# A minibinder against ribosomal protein uL23

The binder covers a largely hydrophobic surface of large ribosomal subunit protein uL23 from Nitrosococcus oceani. Parts of two helices and neighbouring strands form this surface, together with a C-terminal tail that carries acidic residues.

Target sequence: MNEERLTKVILAPVISEKSTLVGEKHNQVIFKILSDADKREVKQAVELLFDVKVTKVHTALVKGKRKRSGRYIGRRSNWKKAYVALQEGYEIDFASVE

Starting binder, 90 residues: SVARRIVALAEAMIRFVERTLGDPSRAERLRRRLERFRRGEVSPSRYLAKLGFALFQLPKERPEYRDFARQFVRIARRLGMDAIADTMEQ

Here is the predicted structure of the unmutated complex.
Amino acid sequence: MNEERLTKVILAPVISEKSTLVGEKHNQVIFKILSDADKREVKQAVELLFDVKVTKVHTALVKGKRKRSGRYIGRRSNWKKAYVALQEGYEIDFASVE
Amino acid sequence: SVARRIVALAEAMIRFVERTLGDPSRAERLRRRLERFRRGEVSPSRYLAKLGFALFQLPKERPEYRDFARQFVRIARRLGMDAIADTMEQ
Repeated sequence: MNEERLTKVILAPVISEKSTLVGEKHNQVIFKILSDADKREVKQAVELLFDVKVTKVHTALVKGKRKRSGRYIGRRSNWKKAYVALQEGYEIDFASVE
Repeated sequence: SVARRIVALAEAMIRFVERTLGDPSRAERLRRRLERFRRGEVSPSRYLAKLGFALFQLPKERPEYRDFARQFVRIARRLGMDAIADTMEQ
């Protein structure tokens, strides 16, 4: 697995009421990822970036939503969501989770 | 130099967290990550990805956020991290 590729797989955290609840109950974090990334790439990328152990990854494709802003009319690219379960004793610190 | 730009962005974000948000413990954790990068312990791409996650956690309504995001996007594109840059621009 190419380390340079792995640093590009994880695009952003998904932060919502649902993602907060999932994190508390199941030690899971949700990420926006590259649409062509697979479960193995996500596992390796999260472990590399955050120095954690991942037990399970589930991915889902999300259709991009149309966004209207003034005269701009277009459709955002499809993106993929990853639900990443962490091994007990590991958590991800985004510096503001305290 | 890409490294210099990364350091400048990280330092600006750390000052914002410490002085404007009044959160010295978070600022100190960010500073420790920056020092590891300065010592060459973390590649530019890996560090920038982590810095982007910290940036996502900052209050977006603050005017400083826009400047941080713009600088982040410029650096990310120079490193070939276009998907991350596109995400930050949205």

Binder helix 3 lies across the middle of the site, meeting target I10, A12, P13, F31, F50 and F94, with L48 and L49 alongside. Helix 2 follows the target's tail from D93 to E98, and helix 5 rests on target L11.

Every structure here is predicted and every binding outcome is inferred from those structures, with nothing measured. Each round applies one or more swaps to the best design so far and is compared with it.

## Helices 3 and 5 along the target's strand

Round 1 concerns A83L, and predicted binding worsens. Binder A83, in helix 5, only grazes target L11 and L34. With leucine there, the binder cannot be placed reliably, so there are no new contacts to read. The larger side chain may lack room. Alanine stays.

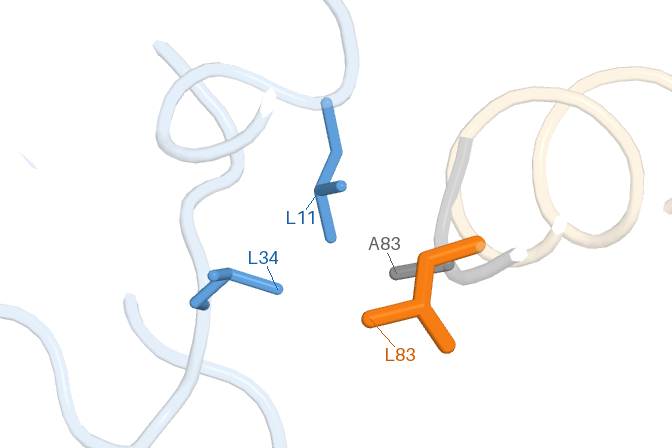
A83L beside target L11 and L34, with the old side chain gray, the new one orange and target residues blue. Here and below, any dashes link polar atoms that lie close in one sampled model; only those that persist from model to model count as bonds in the text.

In round 2, computed affinity after F56I is about the same. Binder F56, in helix 3, lies against target A12 and P13. Isoleucine keeps only P13, and binder F53 loses its contact with target F31. A smaller hydrophobic side chain appears sufficient here, but it brings no advantage and F56 is kept.

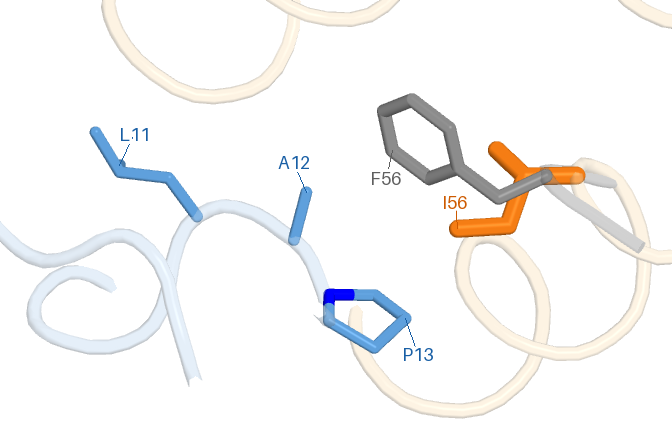
F56I with target L11, A12 and P13.

Round 3 examines T87D, which is predicted to diminish binding. Binder T87, in helix 5, rests on target L11, and the aspartate variant has no dependable bound arrangement. Losing threonine's methyl group and setting a charge beside a leucine is a plausible cause. The swap is dropped.

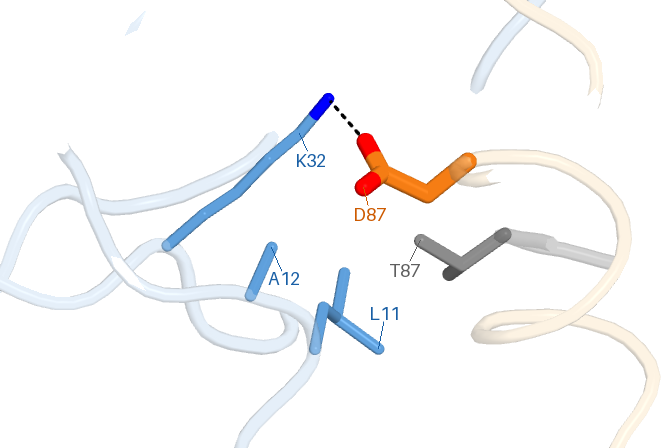
T87D with target L11, A12 and K32.

Round 4 turns to F56V/I84S, and modelled binding worsens greatly. Beforehand, binder F56 covers target A12 and P13, while I84 in helix 5 covers target L11. The variant's position on the target is uncertain. Both swaps remove hydrophobic surface facing the same strand, which could explain the loss, though their shares cannot be separated. Neither is kept.

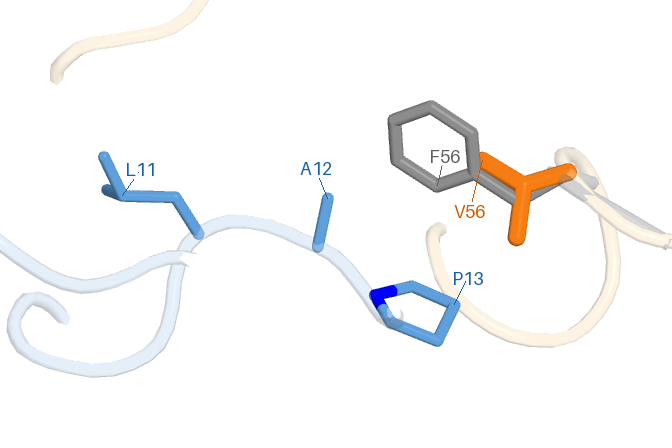
F56V, with the variant laid onto the earlier design's pose, beside target L11, A12 and P13.

## Helix 3 and the outlying positions

In round 5, predicted affinity after R46K is improved. Binder R46, in helix 3, touches target T7 and L48 and hydrogen bonds to the L48 backbone. Lysine keeps both interactions with L48 and gives up T7, while binder Q57 stops packing against target S96. The charge is unchanged, and these contacts do not explain the gain. R46K joins the best design so far.

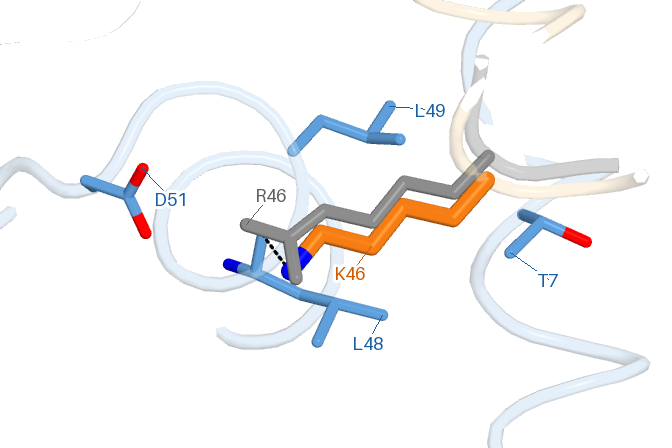
R46K with target T7, L48, L49 and D51.

Round 6 tests S45L/A54Y, which is expected to weaken binding. Both positions are in helix 3. Binder S45 touches target T7, and leucine adds target E4. Binder A54 just reaches target F94, whereas tyrosine lies against F94 and A95. Elsewhere, binder A83 loses contact with target L11. The added bulk may shift how the binder sits, but neither swap can be singled out, and both are discarded.

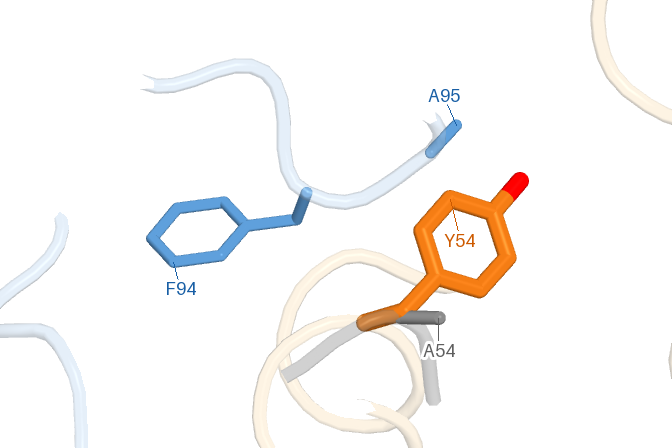
A54Y with target F94 and A95.

Round 7 concerns P24R/D86R, and predicted binding holds. Neither binder position, 24 in helix 2 or 86 in helix 5, keeps up a contact with the target before or after. The added positive charge probably sits too far away to matter. The pair is not carried forward.

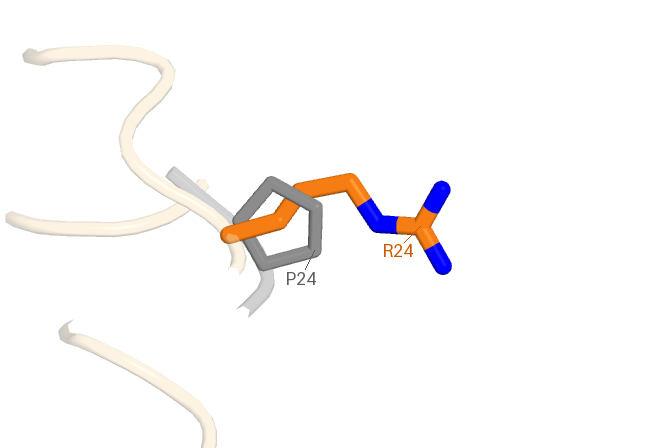
P24R, with no target residue near enough to be drawn.

In round 8, modelled affinity after A49F is sharply reduced. Binder A49, in helix 3, brushes target T7 and L49, and the phenylalanine variant yields no trustworthy complex. A light contact need not mean spare room: the helix probably passes too close to the target to accept a ring. Alanine stays.

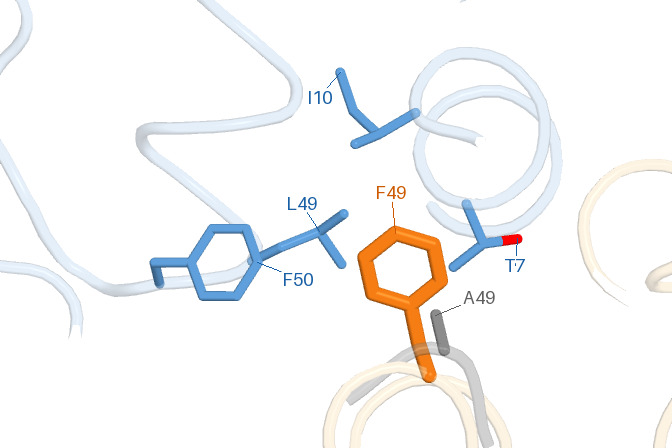
A49F with target T7, I10, L49 and F50.

## The central hydrophobic patch and its rim

Round 9 examines F53M, which enhances computed binding. Binder F53, in helix 3, sits among target I10, A12, P13, F31, F50 and F94. Methionine exchanges F31 for L11 and keeps the rest. Elsewhere, binder R26 gains contact with target S96, binder R33 gains a salt bridge and a backbone hydrogen bond with target D93, and binder K50 loses a salt bridge to target D51. A slimmer side chain may fit the patch more easily and let helix 2 settle on the tail. F53M is carried forward with R46K.

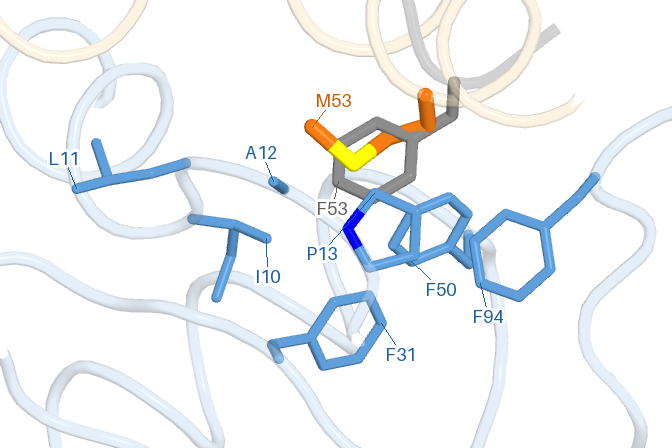
F53M among target I10, L11, A12, P13, F31, F50 and F94.

Round 10 takes up the reversal K46R, and predicted binding worsens. Binder K46 now simply rests against target L48. Arginine keeps that contact and adds a hydrogen bond to the L48 backbone and a salt bridge to target D51. These additions look favourable and do not account for the result, but the ranking agrees with round 5. Lysine stays.

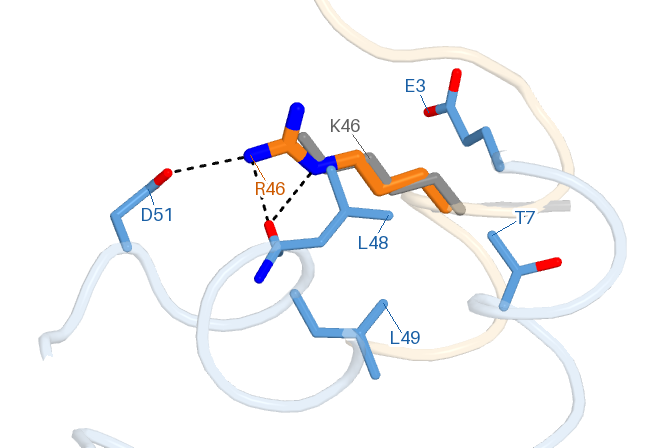
K46R with target E3, T7, L48, L49 and D51.

In round 11, expected affinity after M53W is far lower. Binder M53 nestles against target I10 through P13, F50 and F94, while the tryptophan variant finds no convincing placement. Its large, rigid ring probably exceeds the space available, consistent with methionine ranking above phenylalanine. M53 is retained.

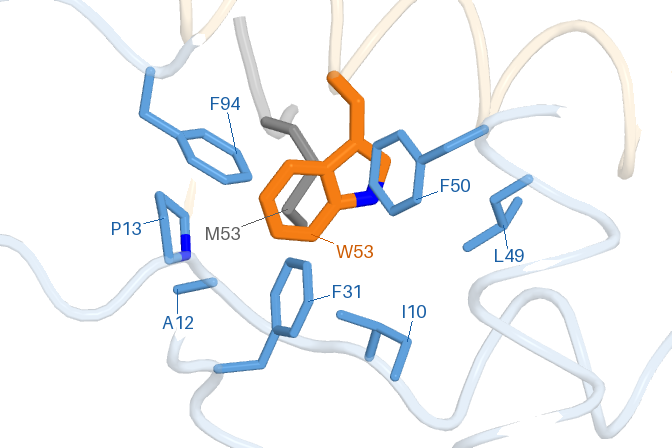
M53W among target I10, A12, P13, F31, L49, F50 and F94.

## The target's tail and the adjoining surface

Round 12 tests R26A/A49F, which greatly diminishes predicted binding. Binder R26, in helix 2, runs along target A95, S96 and V97 and hydrogen bonds to the A95 backbone. Alanine only skims A95 and S96. Binder F49 reaches target I10 and F50 as well as L49, alanine's partner, but binder S45, K46 and K50 lose their packing against target T7, L48 and L49, respectively. This suggests that the ring props helix 3 away. Since A49F is very costly alone, the effect of R26A is unresolved. Both are dropped.

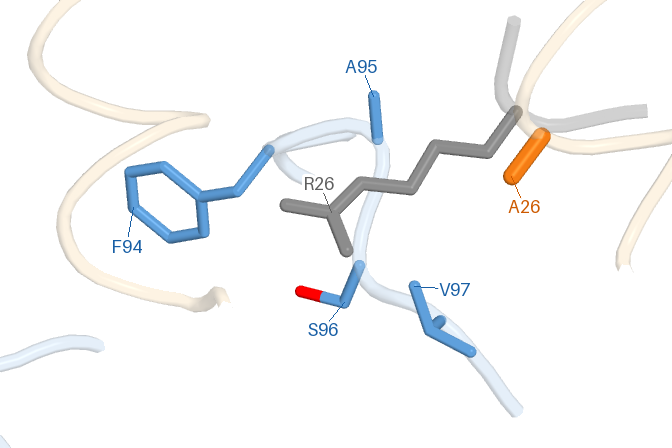
R26A with target F94, A95, S96 and V97.

Round 13 concerns R26F/T87D, and computed binding is much worse. Beforehand, binder R26 holds the tail and binder T87 touches target L11 and K32. Afterwards, no bound arrangement is reliable. Phenylalanine cannot make arginine's side-chain hydrogen bond, but T87D already ranks lower by itself, so the loss cannot be assigned to R26F. Neither swap is kept.

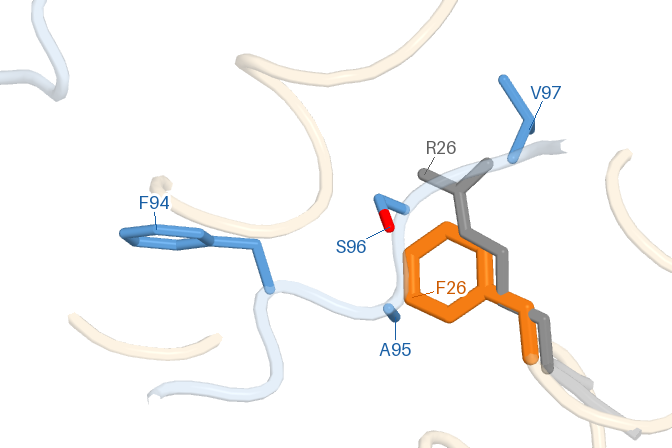
R26F, with the variant laid onto the earlier design's pose, beside target F94, A95, S96 and V97.

In round 14, predicted affinity after R33A is essentially unchanged. Binder R33, in helix 2, forms a salt bridge with target D93 and a hydrogen bond to its backbone. Alanine makes no lasting contact. Charge pairs exposed to water often contribute little, and binder R29, which also pairs with D93, may be enough. R33 remains in the best design so far.

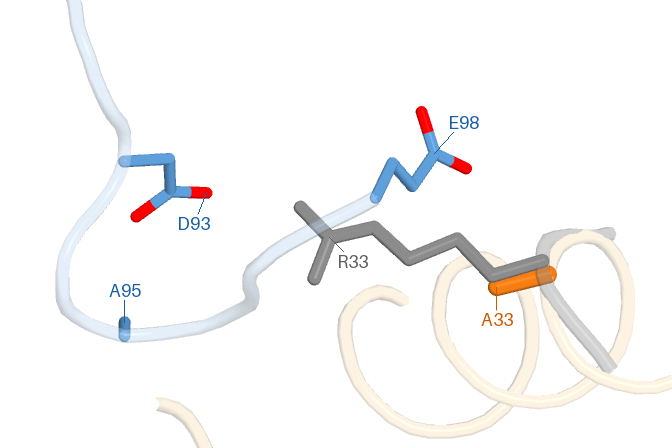
R33A with target D93, A95 and E98.

Round 15 examines M53L, which leaves modelled binding about level. Leucine keeps methionine's contacts with target I10, A12, F50 and F94 but loses L11 and P13. Binder I84 gains target K8, while binder A49 loses target L49. Taken with the phenylalanine and tryptophan variants, this suggests that the patch prefers a medium-sized, nonaromatic hydrophobic side chain. Methionine stays.

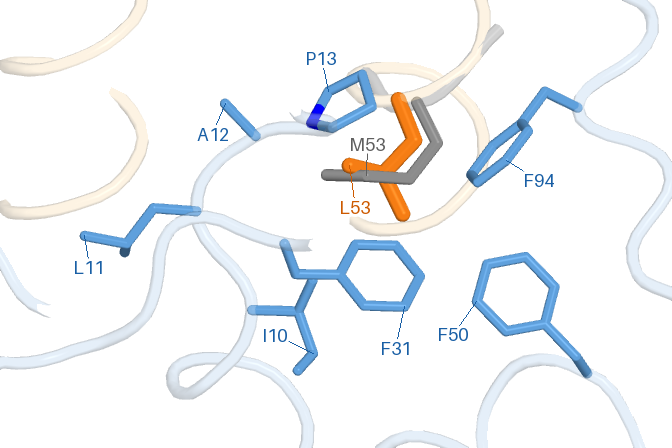
M53L among target I10, L11, A12, P13, F31, F50 and F94.

Round 16 turns to R29Y, and predicted binding weakens. Binder R29, in helix 2, lies against target D93 and forms a salt bridge with it. Tyrosine keeps only the packing. Binder R26 and L30 also stop packing against target A95, and binder R33 loses its hydrogen bond to the D93 backbone. A looser hold on the tail seems to outweigh a regained salt bridge between binder K50 and target D51. Arginine is kept.

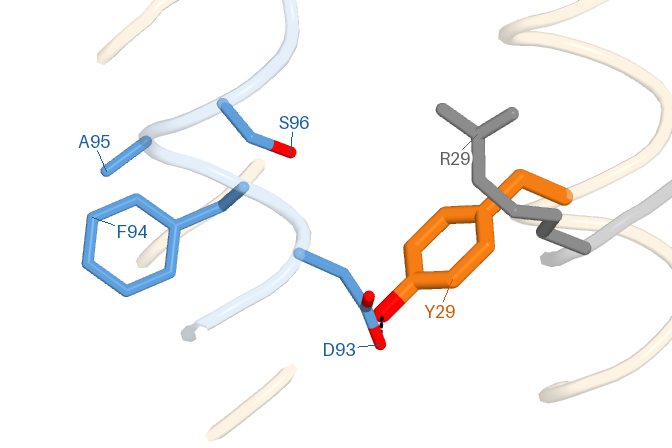
R29Y with target D93, F94, A95 and S96.

## Helix 3 and the binder's C-terminus

In round 17, computed affinity after A49G/Q90D is greatly reduced. Binder A49 rests on target L49, which glycine hardly reaches. Binder Q90, at the end of the chain, hydrogen bonds to target K32, whereas aspartate has only a glancing contact with target R76. Glycine also tends to destabilise helices. Either swap could be responsible, and both are discarded.

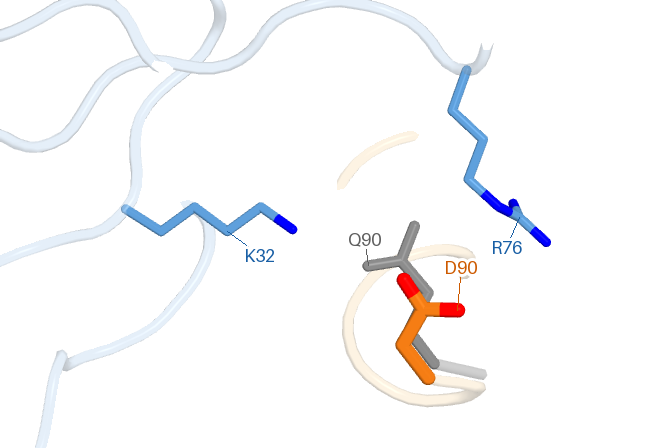
Q90D with target K32 and R76.

Round 18 examines F56Y/Q57M, which is predicted to enhance binding. In helix 3, binder Y56 covers target A12 and P13 just as phenylalanine does. Binder Q57 packs only against target F94, while methionine extends to P13, I15 and S96 as well. Binder I84 also gains target K8. Wider hydrophobic coverage from position 57 is a plausible explanation, though neither swap is tested alone. Both are carried forward.

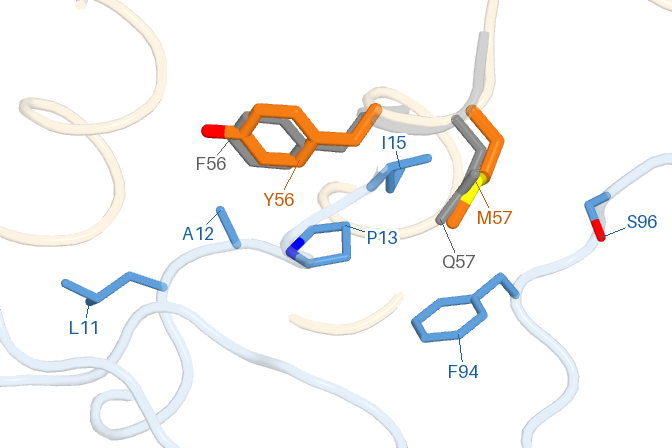
F56Y/Q57M with target L11, A12, P13, I15, F94 and S96.

## The whole interface

The best design overall is R46K/F53M/F56Y/Q57M. Its predicted binding ranks far above that of the start, and its interface is modelled with confidence.

Its sequence: SVARRIVALAEAMIRFVERTLGDPSRAERLRRRLERFRRGEVSPSKYLAKLGMALYMLPKERPEYRDFARQFVRIARRLGMDAIADTMEQ

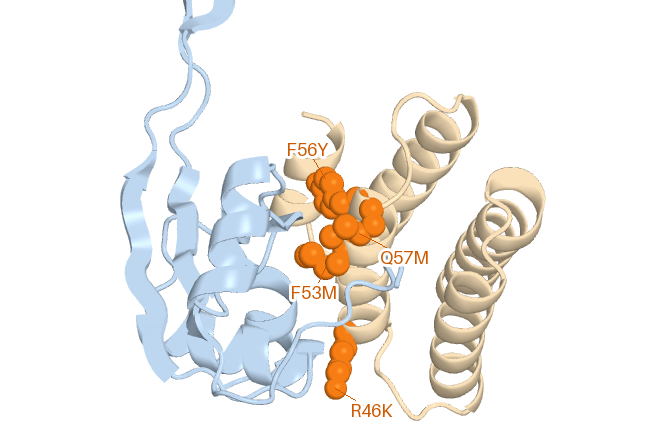
The final complex, with the target pale blue, the binder pale orange and side chains that differ from the start as orange spheres.

The predictions favor a binder whose helix 3 covers the hydrophobic centre without crowding it. Binder position 53 does best with methionine or leucine, less well with phenylalanine and very poorly with tryptophan. Y56 and M57 are favored as a pair around target P13, and position 56 also tolerates isoleucine in the starting design. At the rim, lysine outranks arginine at binder position 46. Alanine is the best supported choice at 49, where phenylalanine should be avoided.

On the flanks, the predictions favor arginine at binder position 29, facing target D93, while binder R33 appears dispensable. Binder R26 and I84 contact the tail and the strand, respectively, and are sensible to keep, although neither is changed alone. Around target L11, the models prefer alanine to leucine at binder position 83 and threonine to aspartate at 87. They also disfavor the added bulk of S45L/A54Y and strongly disfavor F56V/I84S and A49G/Q90D, both of which strip hydrophobic surface from the binding face.